Recognition of a YkgJ family cysteine cluster protein by a minibinder

The target is a YkgJ family cysteine cluster protein from the Parcubacteria group, and the sequence used here may be a single domain of it.

Target sequence: MKLVRKNKKGDLQINWICLRDKCAKNCCGAFEDPLPNFVSIEGQERYEIEVLPNEIKKLKNDCKDCIKSNADKGKSYMNLYKDHTCVLLKNGMCSKYEKRPSVCRSYPFYIDLFSGLNIDNSCPGVKKGWTNVSDLHINLSSLIKLYKSHIKNIEKKYVRK

The site combines a helical face, short strands and neighboring loops. The binder is a helical miniprotein of 81 residues.

Starting design: MEIDASEKLTEEEVKEVKKFAKESKKIKKEQLSLIFPKEFLDKYLKDRDIMVEYLLDEAYNKKNPKAIEALKRFKRYMKEN

Structure prediction before any mutation:
Amino acid sequence: MKLVRKNKKGDLQINWICLRDKCAKNCCGAFEDPLPNFVSIEGQERYEIEVLPNEIKKLKNDCKDCIKSNADKGKSYMNLYKDHTCVLLKNGMCSKYEKRPSVCRSYPFYIDLFSGLNIDNSCPGVKKGWTNVSDLHINLSSLIKLYKSHIKNIEKKYVRK
Amino acid sequence: MEIDASEKLTEEEVKEVKKFAKESKKIKKEQLSLIFPKEFLDKYLKDRDIMVEYLLDEAYNKKNPKAIEALKRFKRYMKEN
């Protein structure tokens, strides 16, 4: 089944909806399937939830122990339980939904340098309905923010001119 | 899944990746222009060209296992598309 279509009105749509209250699993880590198109040169695991530097203060104001720093990689991540679920997942819901980092705000979409715009097929909302791309401005702006951060970091560490 | 220690990129695989990256650029421009603003699309396409060359150097010349894995995934994507 196609991921993207144009309806007869000309609206660009993606075959995904957020199941919200009906979602059996939130997008809070513990992803079970490998993401074949999820590529990380720095060895990031698919269950890791990166927190951008400018997002740390907002999250720490409400949760002192929810962010874990990795000094070797110069990055921060959400703290996870041993089963890789995010520590902010409470009773099946994100306890800090409005303050979610860009990784969570962009989910289930990601940009890969080789394959372009992609979707995490582990999301239960995939192929459950059609959403207008015009309604995804938060997801898309979050993707751009993440992409710019990732490219800047890769250029700094690996691509020298 | 762990990278197999015997997984090395061949010269032929490098050429195949370069050819696919060049030939698919128009398709990616068309896909992304429907969703993202032109400024981002232009940056993405330029970054892609630079990053393909960087990853090929890391995988083929420097034998970086993470770069080899990334290009093997890209090769698999080429076969499926």
């Amino acid at each position: 089944m196609k991921l993207v279509r144009k309806n007869k009105k000309g609206d660009l749509q993606i075959n995904w909806i957020c199941l919200r209250d009906k979602c059996a699993k939130n997008c809070c880590g513990a992803f079970e399937d490998p993401l074949p198109n999820f590529v990380s040169i720095e060895g990031q695991e698919r269950y890791e939830i990166e927190v951008l530097p400018n997002e740390i203060k907002k999250l720490k104001n409400d949760c002192k122990d929810c962010i874990k720093s990795n000094a070797d990689k110069g990055k921060s991540y959400m703290n996870l339980y041993k089963d890789h679920t995010c520590v902010l997942l409470k009773n099946g819901m994100c306890s800090k939904y409005e303050k979610r980092p860009s990784v969570c705000r962009s989910y289930p979409f990601y940009i890969d340098l080789f394959s372009g715009l992609n979707i995490d097929n582990s999301c239960p909302g995939v192929k459950k309905g059609w959403t207008n791309v015009s309604d995804l401005h938060i997801n898309l702006s979050s993707l751009i923010k993440l992409y710019k951060s990732h490219i800047k970091n890769i250029e700094k560490k690996y691509v020298r001119k | 899944m762990e990278i197999d220690a015997s997984e090395k990129l061949t010269e032929e695989e490098v050429k195949e990746v370069k050819k696919f990256a060049k030939e698919s650029k128009k398709i990616k421009k068309e896909q992304l222009s429907l969703i993202f603003p032109k400024e981002f699309l232009d940056k993405y396409l330029k970054d892609r060209d630079i990053m393909v060359e960087y990853l090929l150097d890391e995988a083929y010349n420097k034998k970086n296992p993470k770069a080899i894995e990334a290009l093997k995934r890209f090769k698999r994507y080429m076969k499926e598309n």

The target's helical face includes Leu140, Ile144, Tyr147 and Ile154. Its strands contribute Leu12, Ile111 and Leu117, and its loops run through Leu35 to Ile41 and Asp112 to Gly116. All structures here are computed, so every effect on binding is a prediction and not a measurement. Each candidate carries one binder mutation and is compared with the parent, the best design up to that point.

The first candidate, Y77I, is expected to be a stronger binder. In the binder's fourth helix, Tyr77 lies against target Ser115, whereas Ile77 meets target Asn37. A compact branched side chain may fit between these loops more easily than a long phenol. This candidate becomes the parent.

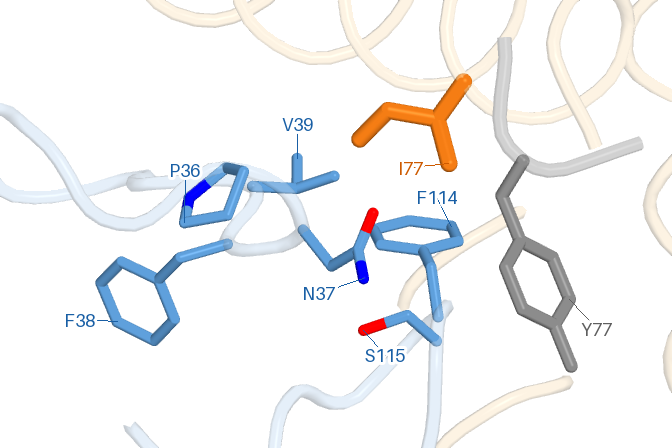
Y77I near target Asn37 and Ser115, with the old side chain in gray, the new one in orange and target residues in blue. The close-ups each come from a single predicted structure, whose polar contacts are dashed; the text follows the consensus of the predictions, so the two can differ.

K28A leaves the ranking essentially unchanged. Lys28, in the binder's second helix, touches target Ser115 and donates a hydrogen bond to its backbone, while alanine only grazes that loop. Nearby, binder Gln31 gains contact with target Leu117 as binder Ile35 and Phe36 lose it. The hydrogen bond appears dispensable, and the parent stays.

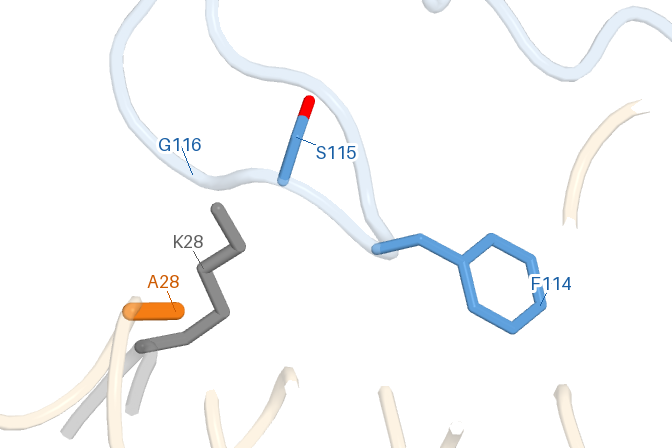
K28A beside target Phe114, Ser115 and Gly116.

With L32I, the modelled interaction gets much weaker. Leu32 of the second helix rests against target Leu117, and the mutant cannot be placed reliably on the target. The two side chains are isomers, so shape is the likely issue: isoleucine branches close to the backbone and may disturb the helix or its fit.

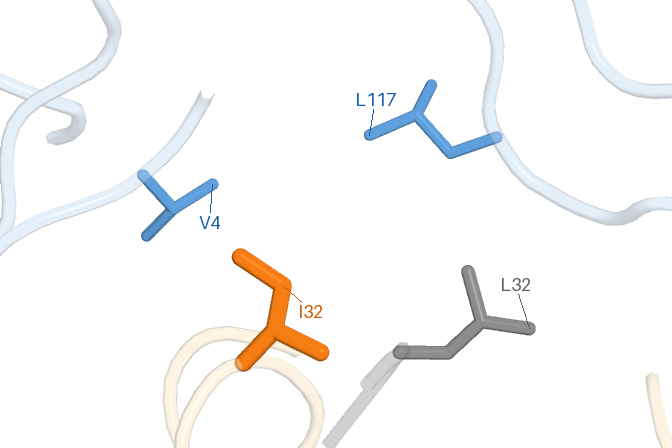
L32I laid onto the parent's pose, near target Val4 and Leu117.

L55N ranks worse. Leu55, in the binder's third helix, contacts target Ile41 and Phe114. Asparagine keeps Phe114 and trades Ile41 for Phe38, but a polar amide is probably a poorer partner for these nonpolar groups.

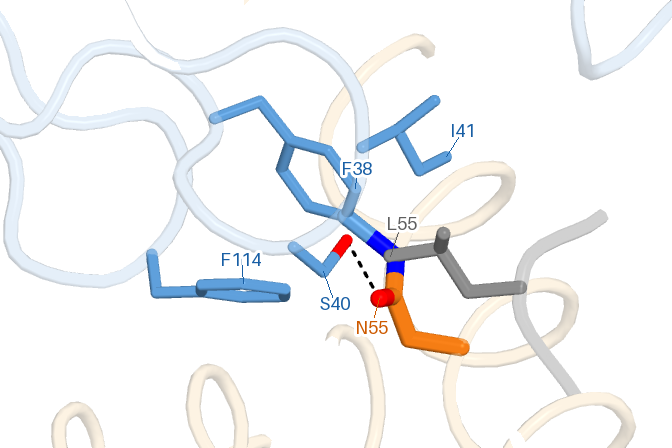
L55N among target Phe38, Ile41 and Phe114.

Y44L is predicted to be severely damaging. From the third helix, Tyr44 nestles against target Ile111, Leu113 and Tyr147 and hydrogen bonds to the backbone of Asp112, Leu113 and Gly116. With leucine, no dependable binding arrangement emerges. It has neither the ring nor the hydroxyl, and either loss could matter.

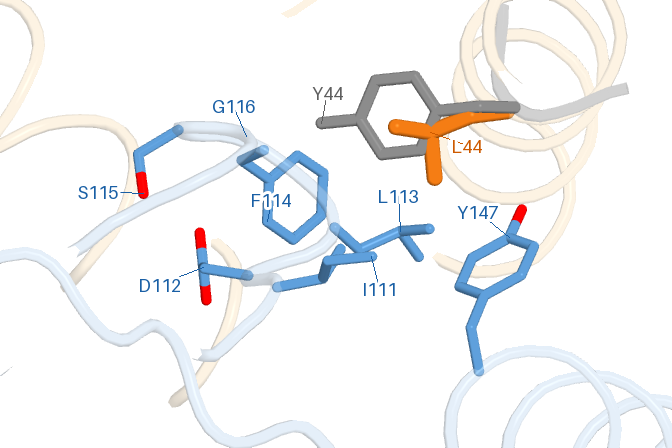
Y44L with target Ile111 to Gly116 and Tyr147.

The L34D candidate is expected to be a weaker binder. Leu34 of the second helix only brushes target Leu12 in the parent. Aspartate makes fuller contact with it, but the binder shifts on the target. A carboxylate beside a hydrocarbon side chain may be costly, so added contact need not help.

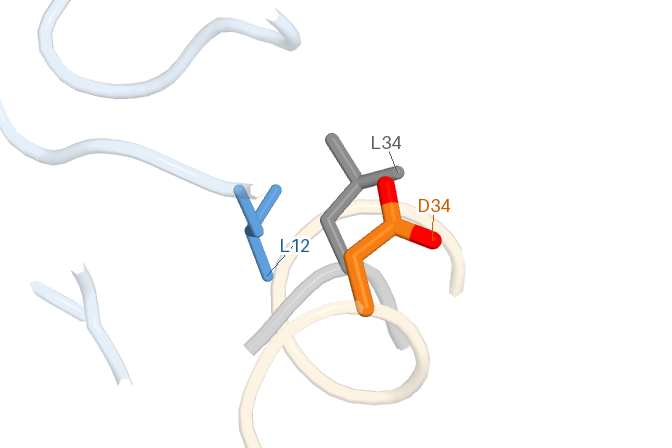
L34D next to target Leu12.

K43N ranks far worse. Lys43, in the third helix, lies along target Tyr147 and Lys148, whereas asparagine makes no lasting contact. Lysine's long methylene chain plausibly covers the aromatic ring, and asparagine is also less favorable in a helix.

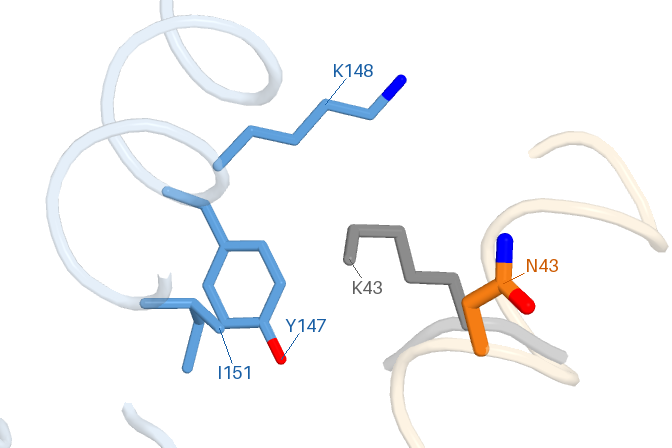
K43N near target Tyr147, Lys148 and Ile151.

For R73E, the modelled interaction gets weaker. Arg73 of the fourth helix just reaches target Phe38 and Val39, and glutamate has no steady partner. Such light contact explains little, although arginine can donate hydrogen bonds to a loop's backbone carbonyls and glutamate cannot.

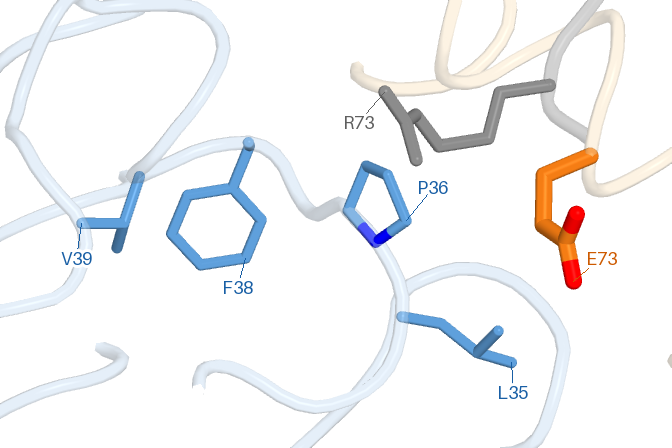
R73E beside target Leu35, Pro36, Phe38 and Val39.

A70F is predicted to be highly damaging. Ala70, also in the fourth helix, sits at the edge of contact with target Val39 and Ser40. The phenylalanine mutant has no well-defined position on the target, which suggests that the gap is too narrow for a ring.

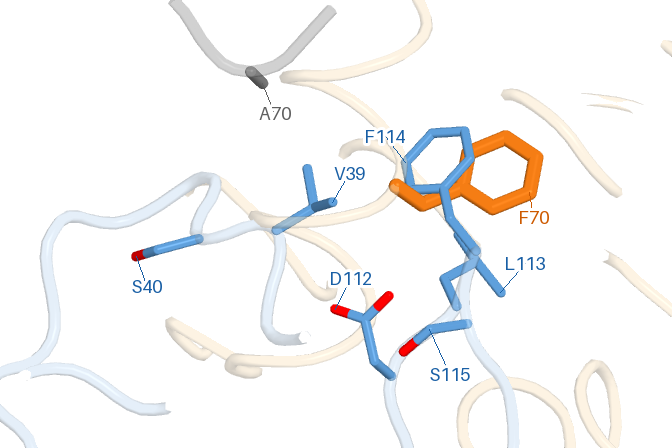
A70F laid onto the parent's pose, near target Val39, Ser40 and Asp112 to Ser115.

F40Q is expected to be a much weaker binder. Phe40 of the third helix occupies a hydrophobic patch formed by target Ile111, Ile144 and Tyr147. Glutamine leaves the modelled complex uncertain, probably because a flexible amide cannot replace the nonpolar ring.

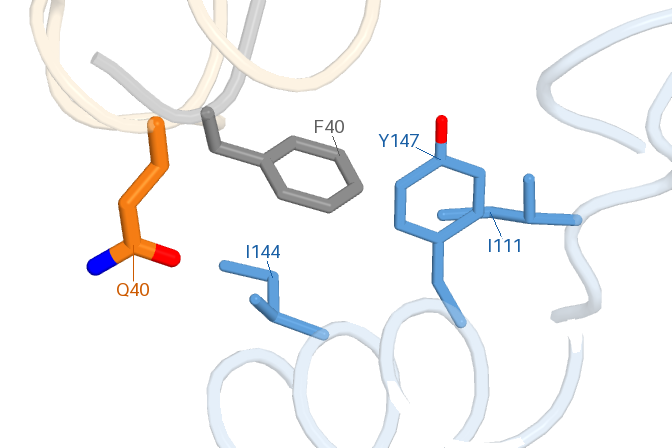
F40Q with target Ile111, Ile144 and Tyr147.

At the same position, F40Y ranks far worse than the parent. Tyrosine retains the ring that meets those target residues, yet no trustworthy complex results. Aromatic character is apparently not enough, and the added hydroxyl may lack room or a hydrogen-bonding partner.

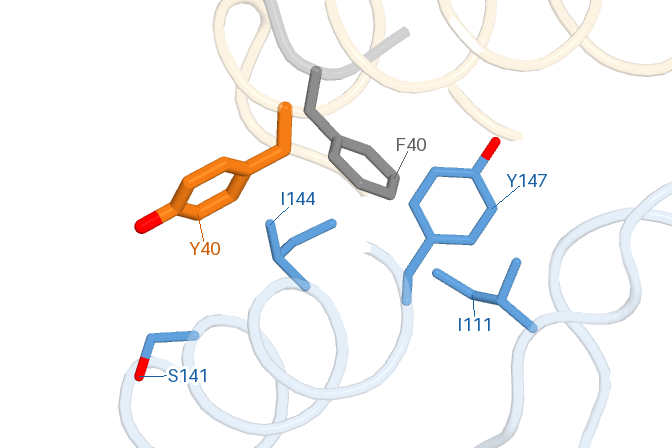
F40Y with target Ile111, Ser141, Ile144 and Tyr147.

M51F is predicted to be tolerated, with no clear gain. Met51, in the third helix, touches target Ile41, Leu113 and Ile154. Phenylalanine keeps the latter two and exchanges Ile41 for Phe114. This looks like an even trade of nonpolar contacts, and methionine stays.

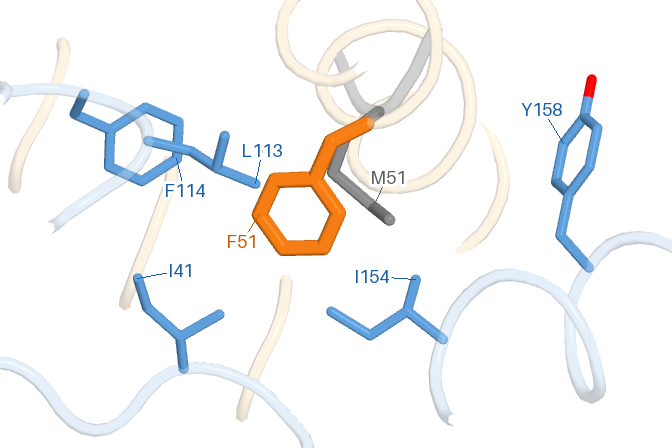
M51F among target Ile41, Leu113, Phe114 and Ile154.

F40E is expected to be a weaker binder. Glutamate gives up the ring's contacts with target Ile111, Ile144 and Tyr147 and forms a salt bridge with target Lys148. Binder Lys28 gains contact with Gly116, but binder Phe36 loses Leu117 and Leu140, and binder Tyr44 loses Ile111. The ion pair may explain why the setback is smaller than with glutamine or tyrosine, but it does not seem to make up for the lost hydrophobic contact.

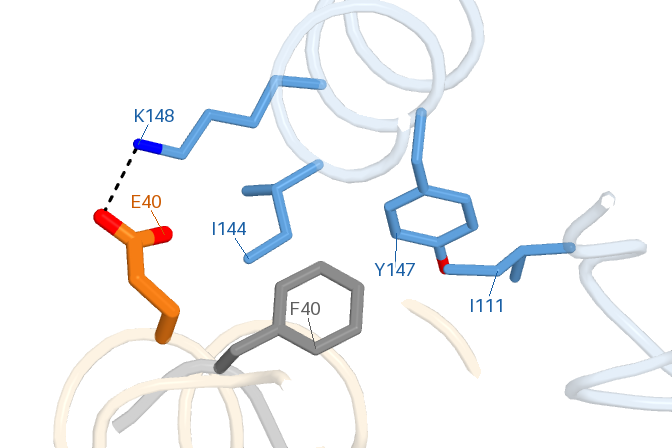
F40E with target Ile111, Ile144, Tyr147 and Lys148.

With K28L, the modelled interaction gets stronger. Leucine forfeits the lysine's hydrogen bond to target Ser115 and only skims Phe114, Ser115 and Gly116. Alanine does much the same without benefit, so these contacts do not explain the gain; leucine's larger nonpolar surface may help. The mutation joins Y77I in the new parent.

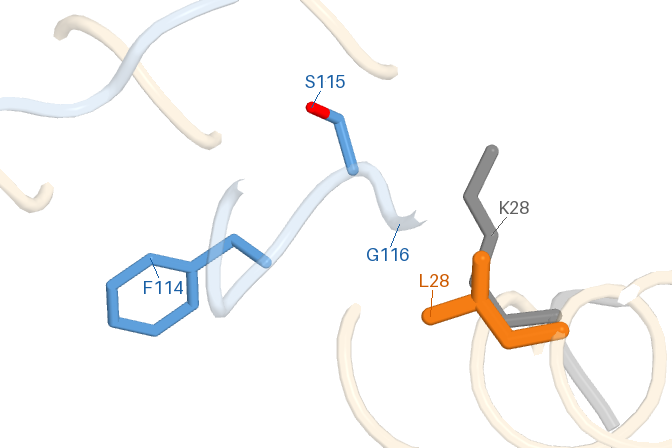
K28L beside target Phe114, Ser115 and Gly116.

I35F is predicted to be advantageous. Ile35 of the second helix contacts target Leu117 and Leu140 in the parent, and phenylalanine extends to Val133 as well. Binder Gln31 also comes to rest against Leu117 and hydrogen bonds to its backbone. The larger side chain seems to fill this hydrophobic hollow more completely, and the parent is now Y77I + K28L + I35F.

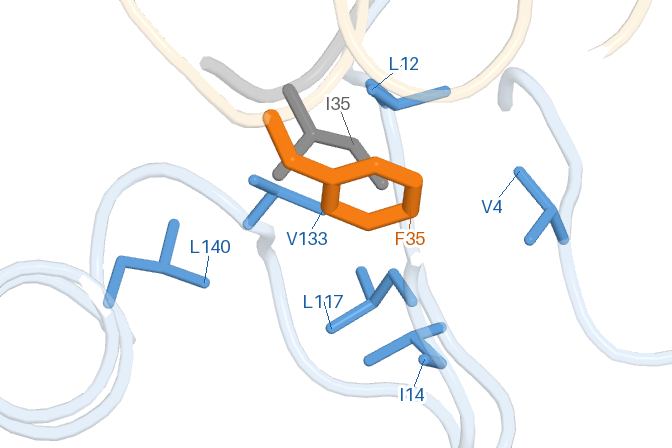
I35F with target Leu12, Leu117, Val133 and Leu140.

M51Y ranks worse. Tyrosine preserves the methionine's contacts with target Leu113 and Ile154 and adds Phe114. Phenylalanine, tolerated in an earlier parent, reaches the same residues, so the hydroxyl is the likely liability in these nonpolar surroundings.

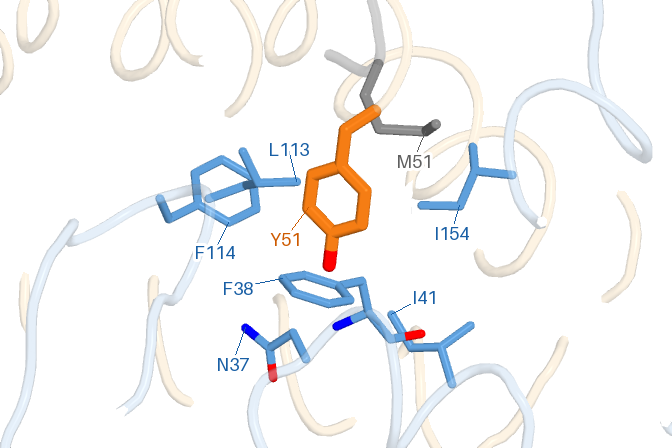
M51Y among target Ile41, Leu113, Phe114 and Ile154.

For F35K, the modelled interaction gets far weaker. Lysine still meets target Leu117 and Val133 and picks up Leu12, but loses Leu140. It brings a charge into a hydrocarbon environment, probably at a high cost in desolvation, and phenylalanine is retained.

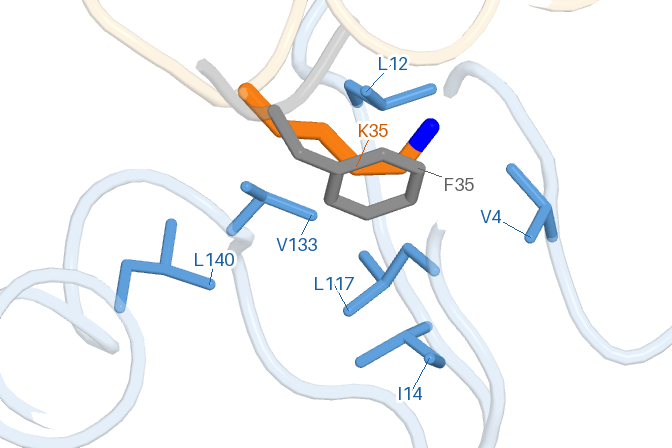
F35K with target Leu12, Leu117, Val133 and Leu140.

The best design overall is Y77I + K28L + I35F. It ranks far better than the starting design, and its interface is predicted with confidence.

Final design: MEIDASEKLTEEEVKEVKKFAKESKKILKEQLSLFFPKEFLDKYLKDRDIMVEYLLDEAYNKKNPKAIEALKRFKRIMKEN

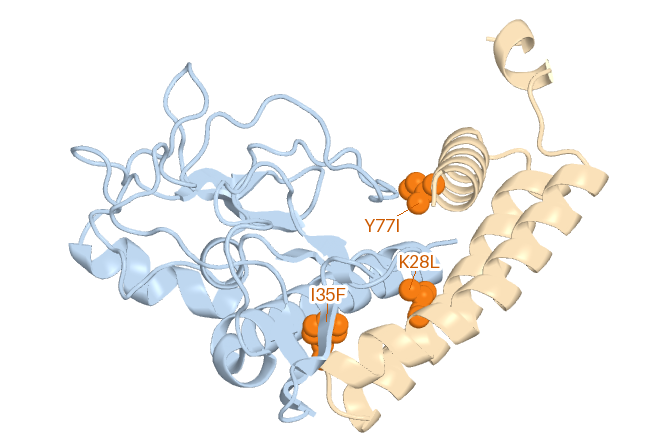
The final complex, with the target in pale blue, the binder in pale orange and the side chains that differ from the start as orange spheres.

The predictions favor a binder that covers the target's hydrophobic surface with closely fitted side chains. Binder Phe35 suits the hollow at target Leu117, Val133 and Leu140, while Phe40 suits the patch at Ile111, Ile144 and Tyr147. Binder Phe36 bridges these areas, though it is untested by mutation. Binder Tyr44 combines ring contact with hydrogen bonds to the target loop backbone, Leu32 appears to need its particular shape, and Lys43 supplies a long chain beside target Tyr147.

Around this core, the models prefer leucine at binder positions 28, 34 and 55, isoleucine at 77, and methionine or phenylalanine at 51. They also favor a small residue at 70 and arginine at 73, which in the final model hydrogen bonds to the backbone of target Leu35 and Phe38. They disfavor charges or amides in the nonpolar patches, a hydroxyl on the ring at 40 or 51, and bulk at 70. On this target, a new contact or salt bridge is not expected to pay if it comes at the expense of the hydrophobic fit.